User: What surface does this antibody Fv cover on its target, a thioredoxin from Bacillaceae?

Target: MIEFSTLDEIEQVIHSQPLVLVYISRENCSVCHALLPQVECILEDFKEVTGIFLSADKLPEAASRFEVLTAPAVLLYADGKEKWRGARFIQQMELRHQLTQWTNALK

Starting design: VH: EVQLQQSGAELVRAGSSVKMSCKASGYTFTLSFINWVKQRPGQGLEWIGYIFTGDGHAKYNEKFKGKTTLTVDKSSSTAYMQLRSLTSEDSAVYFCARYELGDPDSLYFYWGQGTTLTVSS VL: DISMTQGTSSLSARLGDRVTISCRASQDISGLLNWYQQKPDGTVSLLIYYASSLQSGVPSRFSGSGSGTDYSLTISTLEQEDIATYFCQQYLTTQLTFGGGTKLEIK

Computed backbone of the complex, before any changes:
């Protein structure tokens, strides 16, 4: 996944790419660190999806922009619009299901 | 220890404005959603809105737009709610509640003691 | 917006009874649900977070259960100090919504 320095850069990717996954993390968050490699592994099977990583500690305005109260959070955007979100404990099978559905919808 | 200390009870005349405070202590203020909640006597809890302390961005329940202004002072770790054009319908207890983006195993859901507002005609 | 429904607005039970309070969300909230106790003096306290996790210092007679849209708070053995109003609240997004509350009285 790619980490950007500003919300403006993230917004440009969300609106320019057909399918974007946003992973929202905190530095002091054990669940975030445990889930991250699982999401990265899953994304290897979905090359159509642009993955974005951000830390709310480095980019605090992201929590308000994405309306996220619980970390980790995974948000899926299609054509610049949020289509799905998961928070806290996200099962790999549920994430794969969402990615499969939306990658098929682009075909 | 996380604490939210709200300002004291207010008795005000209809048509005026009031500004109440919510002072936070015992935690880092910068990644908090300070929510405000209204409760009329014998009724449930009604979400007014929040202010995010990281950037000062506020979001309001549509019912309270135009009635309410939320602000924050980072230097004093204090959030404020102003209510304008007061009527008897604004008589209620108002709570502030802190929610923080974090690990679900680290709880960040704390409530102030409430501020009672009485609006007189 | 996610609406939260508590089907019972008031409930009377005897000391020692098992009491269950229900809450239904208008959509799947992925277990991101809190239970609050409001004492007669107006004090609001968190009892249960993430549907079933007990807040520190809360008596073990309290428990939470449920998933998806349907959630419950249970008091296994009702005590005098449990006279209160109980609220559920979702936090899937920052736009918080509350159940209407269930006032618990002891016969």
């Amino acid at each position: 996944m790619i980490e950007f320095s500003t919300l403006d850069e993230i917004e440009q990717v969300i609106h320019s790419q057909p399918l974007v996954l946003v992973y929202i993390s905190r530095e002091n968050c054990s669940v975030c660190h445990a889930l991250l490699p699982q999401v990265e592994c899953i994304l290897e099977d979905f090359k159509e999806v642009t993955g974005i990583f951000l830390s709310a500690d480095k980019l605090p305005e992201a929590a308000s922009r994405f309306e996220v109260l619980t970390a980790p959070a995974v948000l899926l955007y299609a054509d610049g619009k949020e289509k799905w979100r998961g928070a806290r404990f996200i099962q790999q099978m549920e994430l794969r299901h969402q990615l499969t559905q939306w990658t098929n919808a682009l075909k | 220890e996380v604490q939210l200390q709200q300002s004291g009870a207010e008795l005000v005349r209809a048509g005026s404005s009031v500004k109440m405070s919510c002072k936070a202590s015992g935690y880092t203020f910068t990644l908090s959603f300070i929510n405000w909640v209204k409760q009329r006597p014998g009724q449930g809890l009604e979400w007014i809105g929040y202010i995010f302390t990281g950037d000062g961005h506020a979001k309001y329940n549509e019912k309270f737009k135009g009635k309410t202004t939320l602000t924050v002072d980072k230097s004093s770790s204090t959030a404020y709610m102003q209510l304008r054009s007061l009527t008897s319908e604004d008589s209620a207890v108002y709570f502030c509640a802190r929610y923080e983006l974090g690990d679900p195993d680290s709880l960040y859901f704390y409530w102030g003691q409430g501020t009672t507002l009485t609006v007189s005609s | 917006d996610i609406s939260m429904t508590q089907g019972t607005s008031s409930l009377s039970a005897r000391l020692g009874d098992r009491v269950t309070i229900s809450c239904r969300a208008s959509q799947d909230i992925s277990g991101l649900l809190n239970w609050y106790q409001q004492k007669p003096d107006g004090t609001v306290s968190l009892l249960i977070y993430y549907a079933s996790s007990l807040q520190s210092g809360v008596p073990s007679r309290f428990s939470g259960s449920g998933s998806g849209t349907d959630y419950s708070l249970t008091i296994s053995t009702l005590e005098q100090e449990d006279i209160a109003t109980y609220f559920c609240q979702q936090y899937l997004t920052t736009q918080l919504t509350f159940g209407g509350g269930t006032k618990l009285e002891i016969k």

Reply: It covers a patch of loops and helix where target Leu69 is surrounded by binder side chains, and target Arg26, Glu67 and Arg88 form salt bridges. Every structure and outcome here comes from prediction, with no affinity measured. Binder residues are marked heavy or light, and numbering runs sequentially along each chain, without an antibody scheme.

User: The first round puts phenylalanine in place of light Tyr50, which rests against target Arg88 and Phe89. Does it help, hurt, or come out neutral?

Reply: It is predicted to be neutral, so the starting sequence remains the working design. The ring keeps both contacts, suggesting that the hydroxyl adds little.

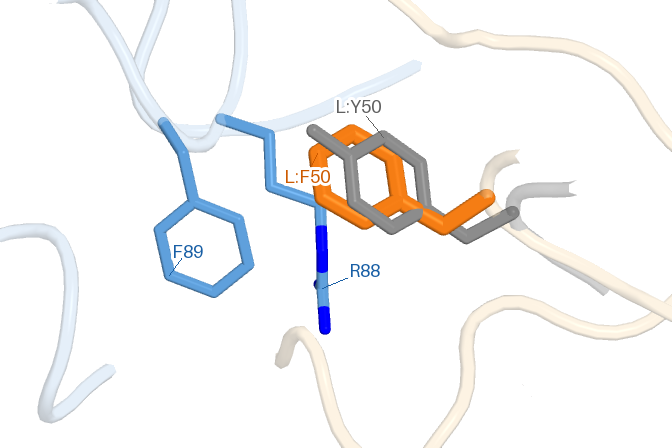
Phenylalanine in place of light Tyr50 beside target Arg88 and Phe89, with the old side chain gray, the new one orange and target residues blue. Here and below, any dashes link polar atoms that lie close in one sampled model; some don't hold up in repeat predictions, and the text doesn't count them.

User: Heavy Phe33 contacts target Ala63, Ser64 and Leu69, while heavy Gly102 grazes target Arg26 and Leu69 through Ala71. Is tyrosine in place of Phe33, with isoleucine in place of Gly102, favourable?

Reply: No, it is computed to be unfavourable and is dropped. No reliable pose emerges. Either larger side chain might crowd the interface, but their effects cannot be separated.

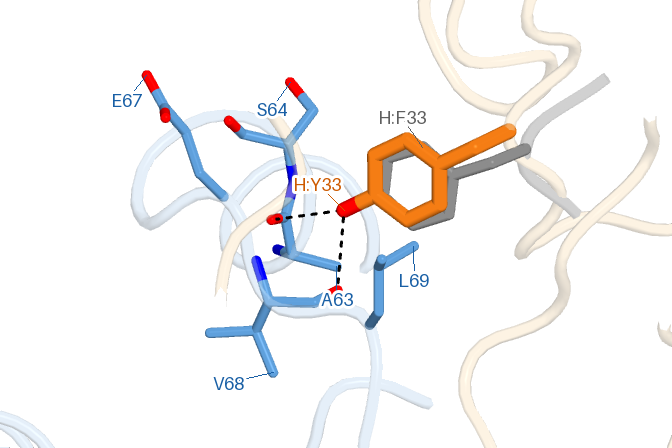
Tyrosine in place of heavy Phe33, with target Ala63, Ser64 and Leu69.

User: Heavy Asp55 touches target Glu61, and light Tyr91 touches target Leu69. Would histidine in place of Asp55 and glycine in place of Tyr91 strengthen the grip?

Reply: No, the predicted grip weakens, and neither is kept. The pose is uncertain. Removing a ring from target Leu69 could cost hydrophobic packing, though the histidine may also matter.

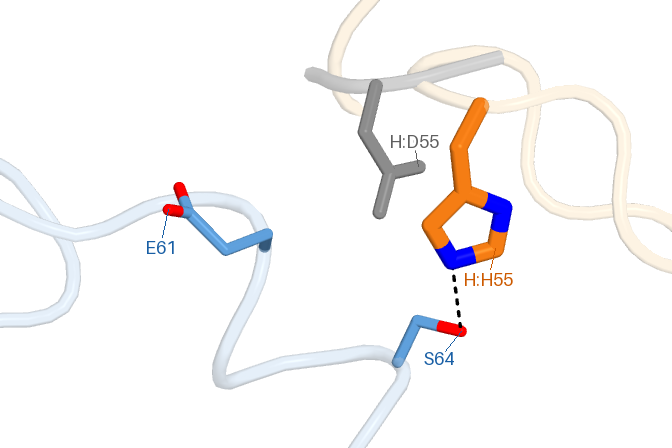
Histidine in place of heavy Asp55, with target Glu61 and Ser64.

User: Is histidine in place of heavy Phe52, which lies against target Pro60, Ala63 and Ser64, an upgrade?

Reply: No, it is a predicted downgrade, so phenylalanine stays. The binder cannot be placed with confidence, but a smaller, more polar ring plausibly suits this largely nonpolar helical patch less well.

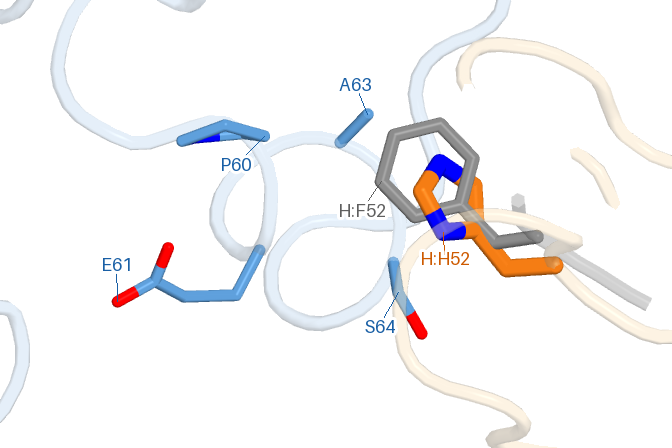
Histidine in place of heavy Phe52, with target Pro60, Ala63 and Ser64.

User: Heavy Asp105 forms a salt bridge with target Arg88, and light Leu32 contacts target Thr70. Rate glycine in place of Asp105 with phenylalanine in place of Leu32.

Reply: The pair hurts predicted binding and is discarded. Without a dependable pose, lost charge pairing and crowding by the ring are only possibilities.

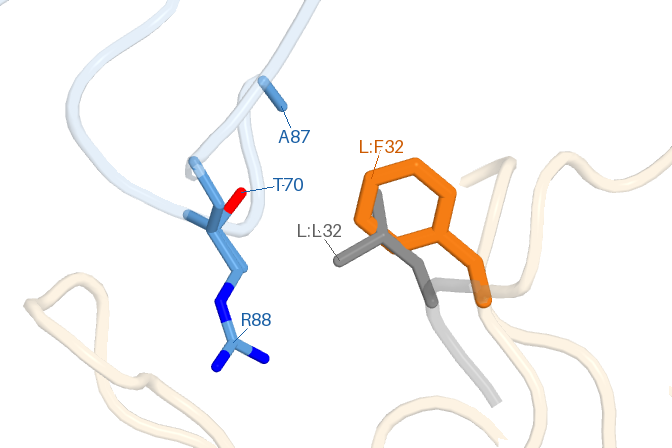
Phenylalanine in place of light Leu32, with target Thr70, Ala87 and Arg88.

User: Light Ser30 has no consistent target contact. Could you say whether glutamine in its place is favourable?

Reply: Yes, the predicted gain is large, and it enters the working design. Light Gln30 hydrogen bonds to the backbone of target Arg85 and Ala87, apparently reaching a strand that serine is too short to meet.

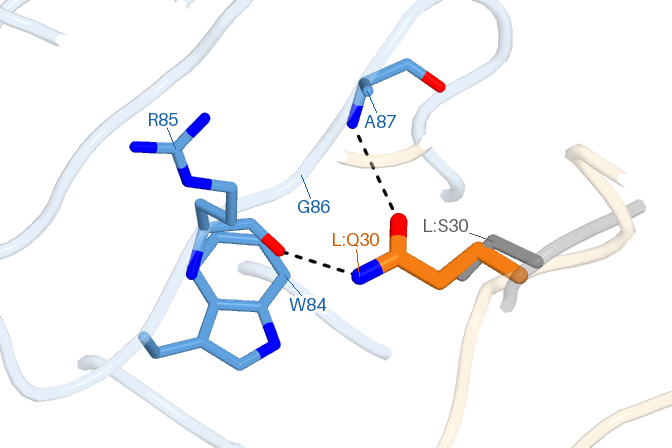
Glutamine in place of light Ser30, with target Trp84 through Ala87.

User: Heavy Phe52 now rests on target Pro60 and Ala63. Would leucine in its place tighten the hold?

Reply: No, the modelled hold weakens, so phenylalanine remains. Leucine only brushes the helix, and heavy Asp55 loses a hydrogen bond to target Ser64. Since histidine also fares worse, this position probably needs both size and hydrophobicity.

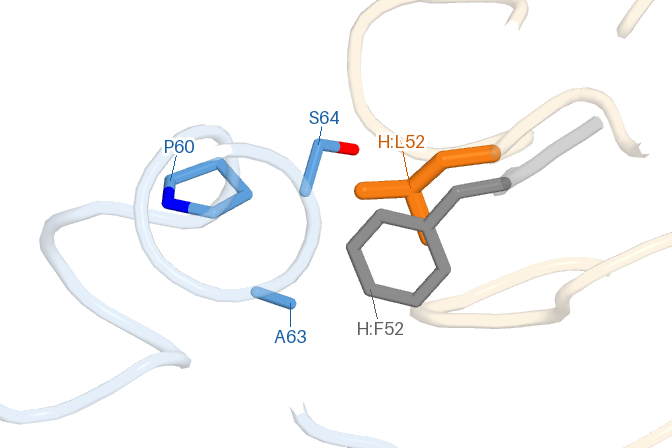
Leucine in place of heavy Phe52, with target Pro60, Ala63 and Ser64.

User: Heavy Gly102 skims target Arg26, Cys29, Leu69 and Ala71, while heavy Tyr108 makes no lasting contact. Is arginine in place of Gly102, with leucine in place of Tyr108, an upgrade?

Reply: No, it is a computed downgrade and is set aside. The new arginine's backbone hydrogen bonds to target Arg26, but heavy Leu31 loses its contact with that residue, and the new leucine stays unengaged. Bulk or positive charge near target Arg26 may be unwelcome, although neither replacement is isolated.

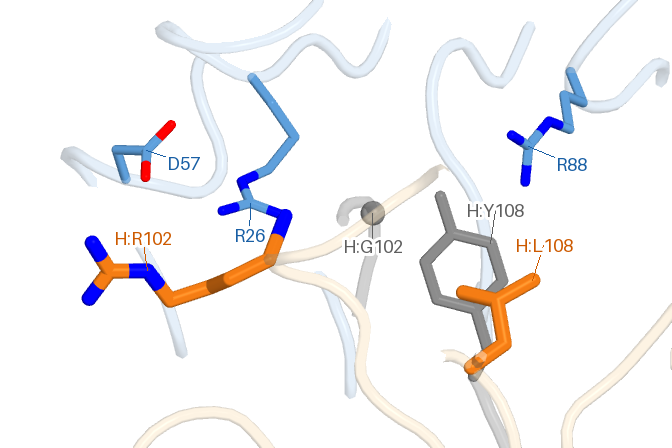
Arginine in place of heavy Gly102 and leucine in place of heavy Tyr108, with target Arg26, Asp57 and Arg88 and the old binder overlaid on the new pose.

User: Heavy Pro104 meets target Arg88 through packing and a backbone hydrogen bond. How do you rate aspartate in its place, with lysine in place of the unengaged heavy Tyr108?

Reply: Neutral by prediction, so the working design stands. Aspartate keeps the backbone bond and adds hydrogen bonds to target Ser30, while lysine finds no steady partner. Heavy Glu100 loses its salt bridge to target Arg26, so gains and losses may cancel.

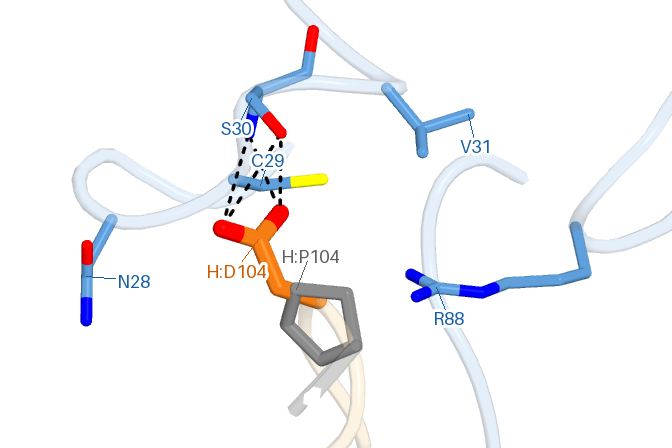
Aspartate in place of heavy Pro104, with target Cys29, Ser30 and Arg88.

User: Heavy Leu107 has no stable contact, and light Leu92 leans on target Arg85. Is glycine in place of Leu107, with phenylalanine in place of Leu92, favourable?

Reply: Yes, it is favourable in the predictions, and both carry forward. The ring lies against target Arg85, perhaps offering it a broader surface, and glycine remains out of steady contact. Several contacts disappear elsewhere, so the reason for the gain is unclear.

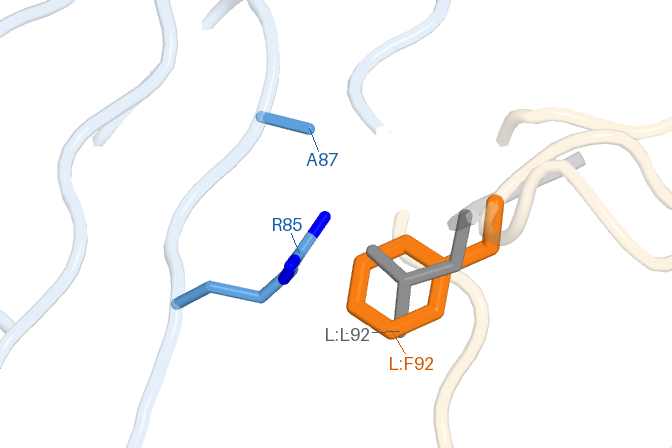
Phenylalanine in place of light Leu92, with target Arg85 and Ala87.

User: Heavy Leu101 touches target Arg26 and Leu69, with a backbone hydrogen bond to that arginine. Heavy Ser106 has no regular target partner. Would phenylalanine in place of Leu101 and aspartate in place of Ser106 strengthen binding?

Reply: Yes, predicted binding strengthens, and both join the working design. Phenylalanine keeps the backbone bond and nestles among target Ile24, Arg26, Ala56, Ala63 and Val68 through Ala71. Aspartate merely grazes target Asn28. Filling that mostly hydrophobic pocket is a plausible explanation, though the gain belongs to the pair.

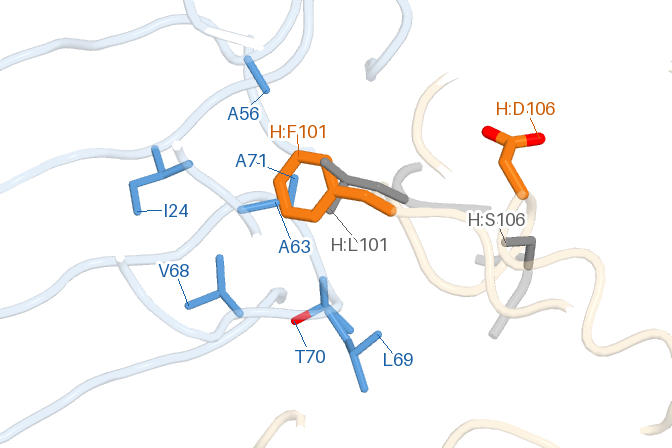
Phenylalanine in place of heavy Leu101 and aspartate in place of heavy Ser106, with target Ile24, Ala56, Ala63 and Val68 through Ala71.

User: Heavy Pro104 now contacts target Thr70 and Arg88, and light Gln30 bonds to the backbone of target Arg85 and Ala87. Is aspartate in place of Pro104, with serine in place of Gln30, an upgrade?

Reply: No, it is a large predicted downgrade, and both are dropped. Aspartate again bonds to target Ser30, but the light chain's serine lets go of the strand, and heavy Asp103 loses its salt bridge to target Arg88. Earlier rounds point toward the missing glutamine, without clearing the aspartate.

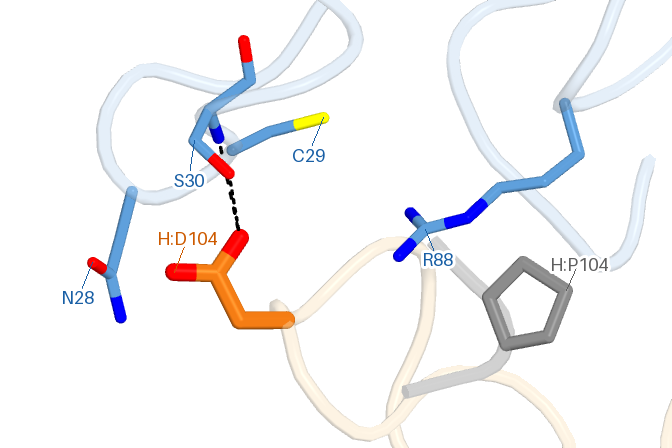
Aspartate in place of heavy Pro104, with target Cys29, Ser30 and Arg88 and the old binder overlaid on the new pose.

User: Rate isoleucine in place of heavy Asp103, the salt bridge partner of target Arg88.

Reply: It hurts predicted binding badly, so aspartate stays. Isoleucine hardly reaches target Arg26 and Asn28. Heavy Gly102 loses its backbone bond with target Ala71, and heavy Pro104 loses its packing, suggesting that the charge pair helps seat the whole loop.

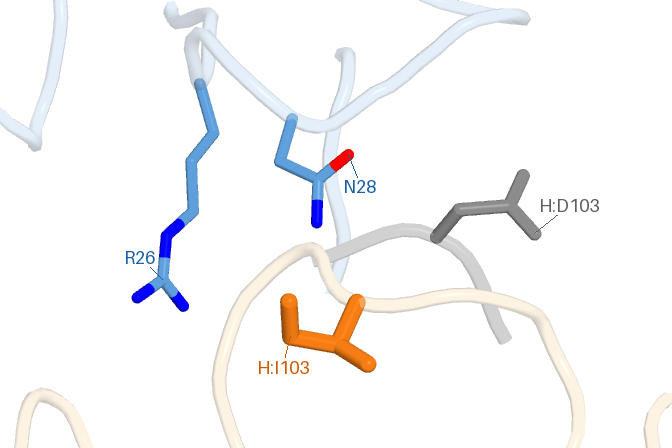
Isoleucine in place of heavy Asp103, with target Arg26 and Asn28 and the old binder overlaid on the new pose.

User: Is asparagine in place of light Gln30, which bonds to the backbone of target Arg85 and Ala87, favourable?

Reply: It is predicted to be neither favourable nor harmful, and glutamine stays. The shorter amide retains the bond to target Ala87. Reaching the strand at all, which serine does not steadily do, may be what matters.

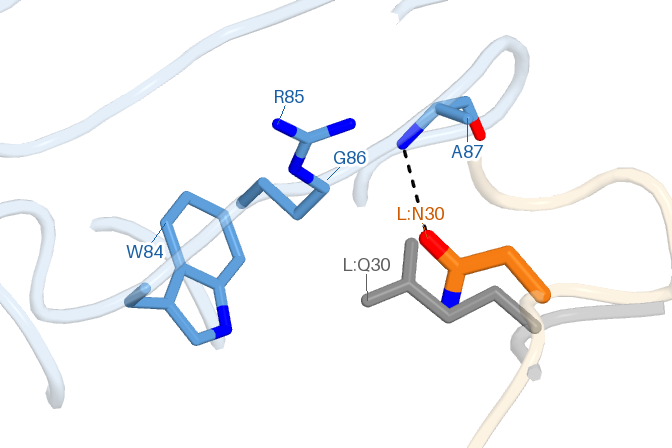
Asparagine in place of light Gln30, with target Trp84 through Ala87.

User: Heavy Gly54 just brushes target Pro60, and heavy Asp103 pairs with target Arg88. Would asparagine in place of Gly54 and valine in place of Asp103 strengthen the grip?

Reply: No, the computed grip weakens sharply, and neither is kept. Asparagine settles against target Pro60, but valine cannot form the salt bridge, and heavy Leu31 loses contact with target Arg26 and Ala56. As with isoleucine, losing the charge is the likely main cost.

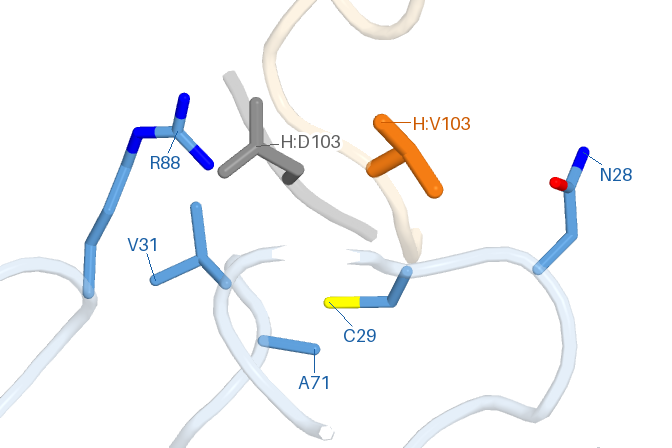
Valine in place of heavy Asp103, with target Asn28, Ala71 and Arg88.

User: Which design is best overall?

Reply: The working design is predicted to bind far better than the start, with a confidently modelled interface. It carries light Gln30 and Phe92, and heavy Phe101, Asp106 and Gly107.

Final design: VH: EVQLQQSGAELVRAGSSVKMSCKASGYTFTLSFINWVKQRPGQGLEWIGYIFTGDGHAKYNEKFKGKTTLTVDKSSSTAYMQLRSLTSEDSAVYFCARYEFGDPDDGYFYWGQGTTLTVSS VL: DISMTQGTSSLSARLGDRVTISCRASQDIQGLLNWYQQKPDGTVSLLIYYASSLQSGVPSRFSGSGSGTDYSLTISTLEQEDIATYFCQQYFTTQLTFGGGTKLEIK

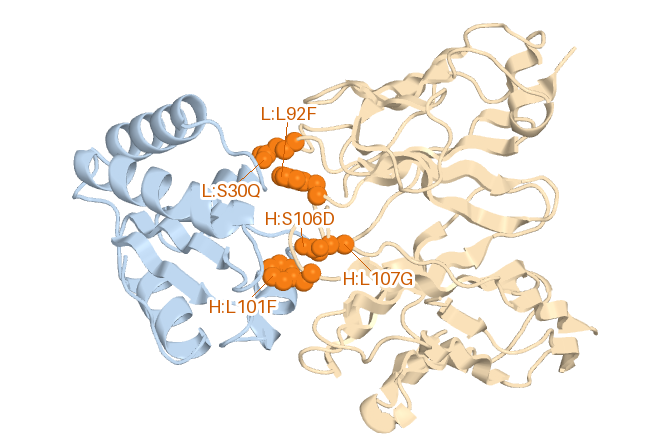
The whole final complex, with the target pale blue, the binder pale orange and side chains that differ from the start as orange spheres.

User: What does this target want from a binder?

Reply: The predictions most clearly favour an amide at light 30 that reaches the backbone of target Ala87, aspartate at heavy 103 facing target Arg88, and phenylalanine at heavy 52 against the helix around target Ala63. They also favour phenylalanine at heavy 101 in the hydrophobic pocket and at light 92 against target Arg85, though each arrives with a second replacement. Heavy Phe33 and light Tyr91 cover target Leu69 with their rings, while heavy Lys59, Glu100 and Asp105 pair with target Glu67, Arg26 and Arg88, respectively.

The predictions argue against serine at light 30, branched hydrophobic residues at heavy 103, and histidine or leucine at heavy 52. More tentatively, since the evidence comes from paired replacements, they discourage removing the ring at light 91 or adding bulk at heavy Gly102, whose backbone bonds with target Leu69 and Ala71.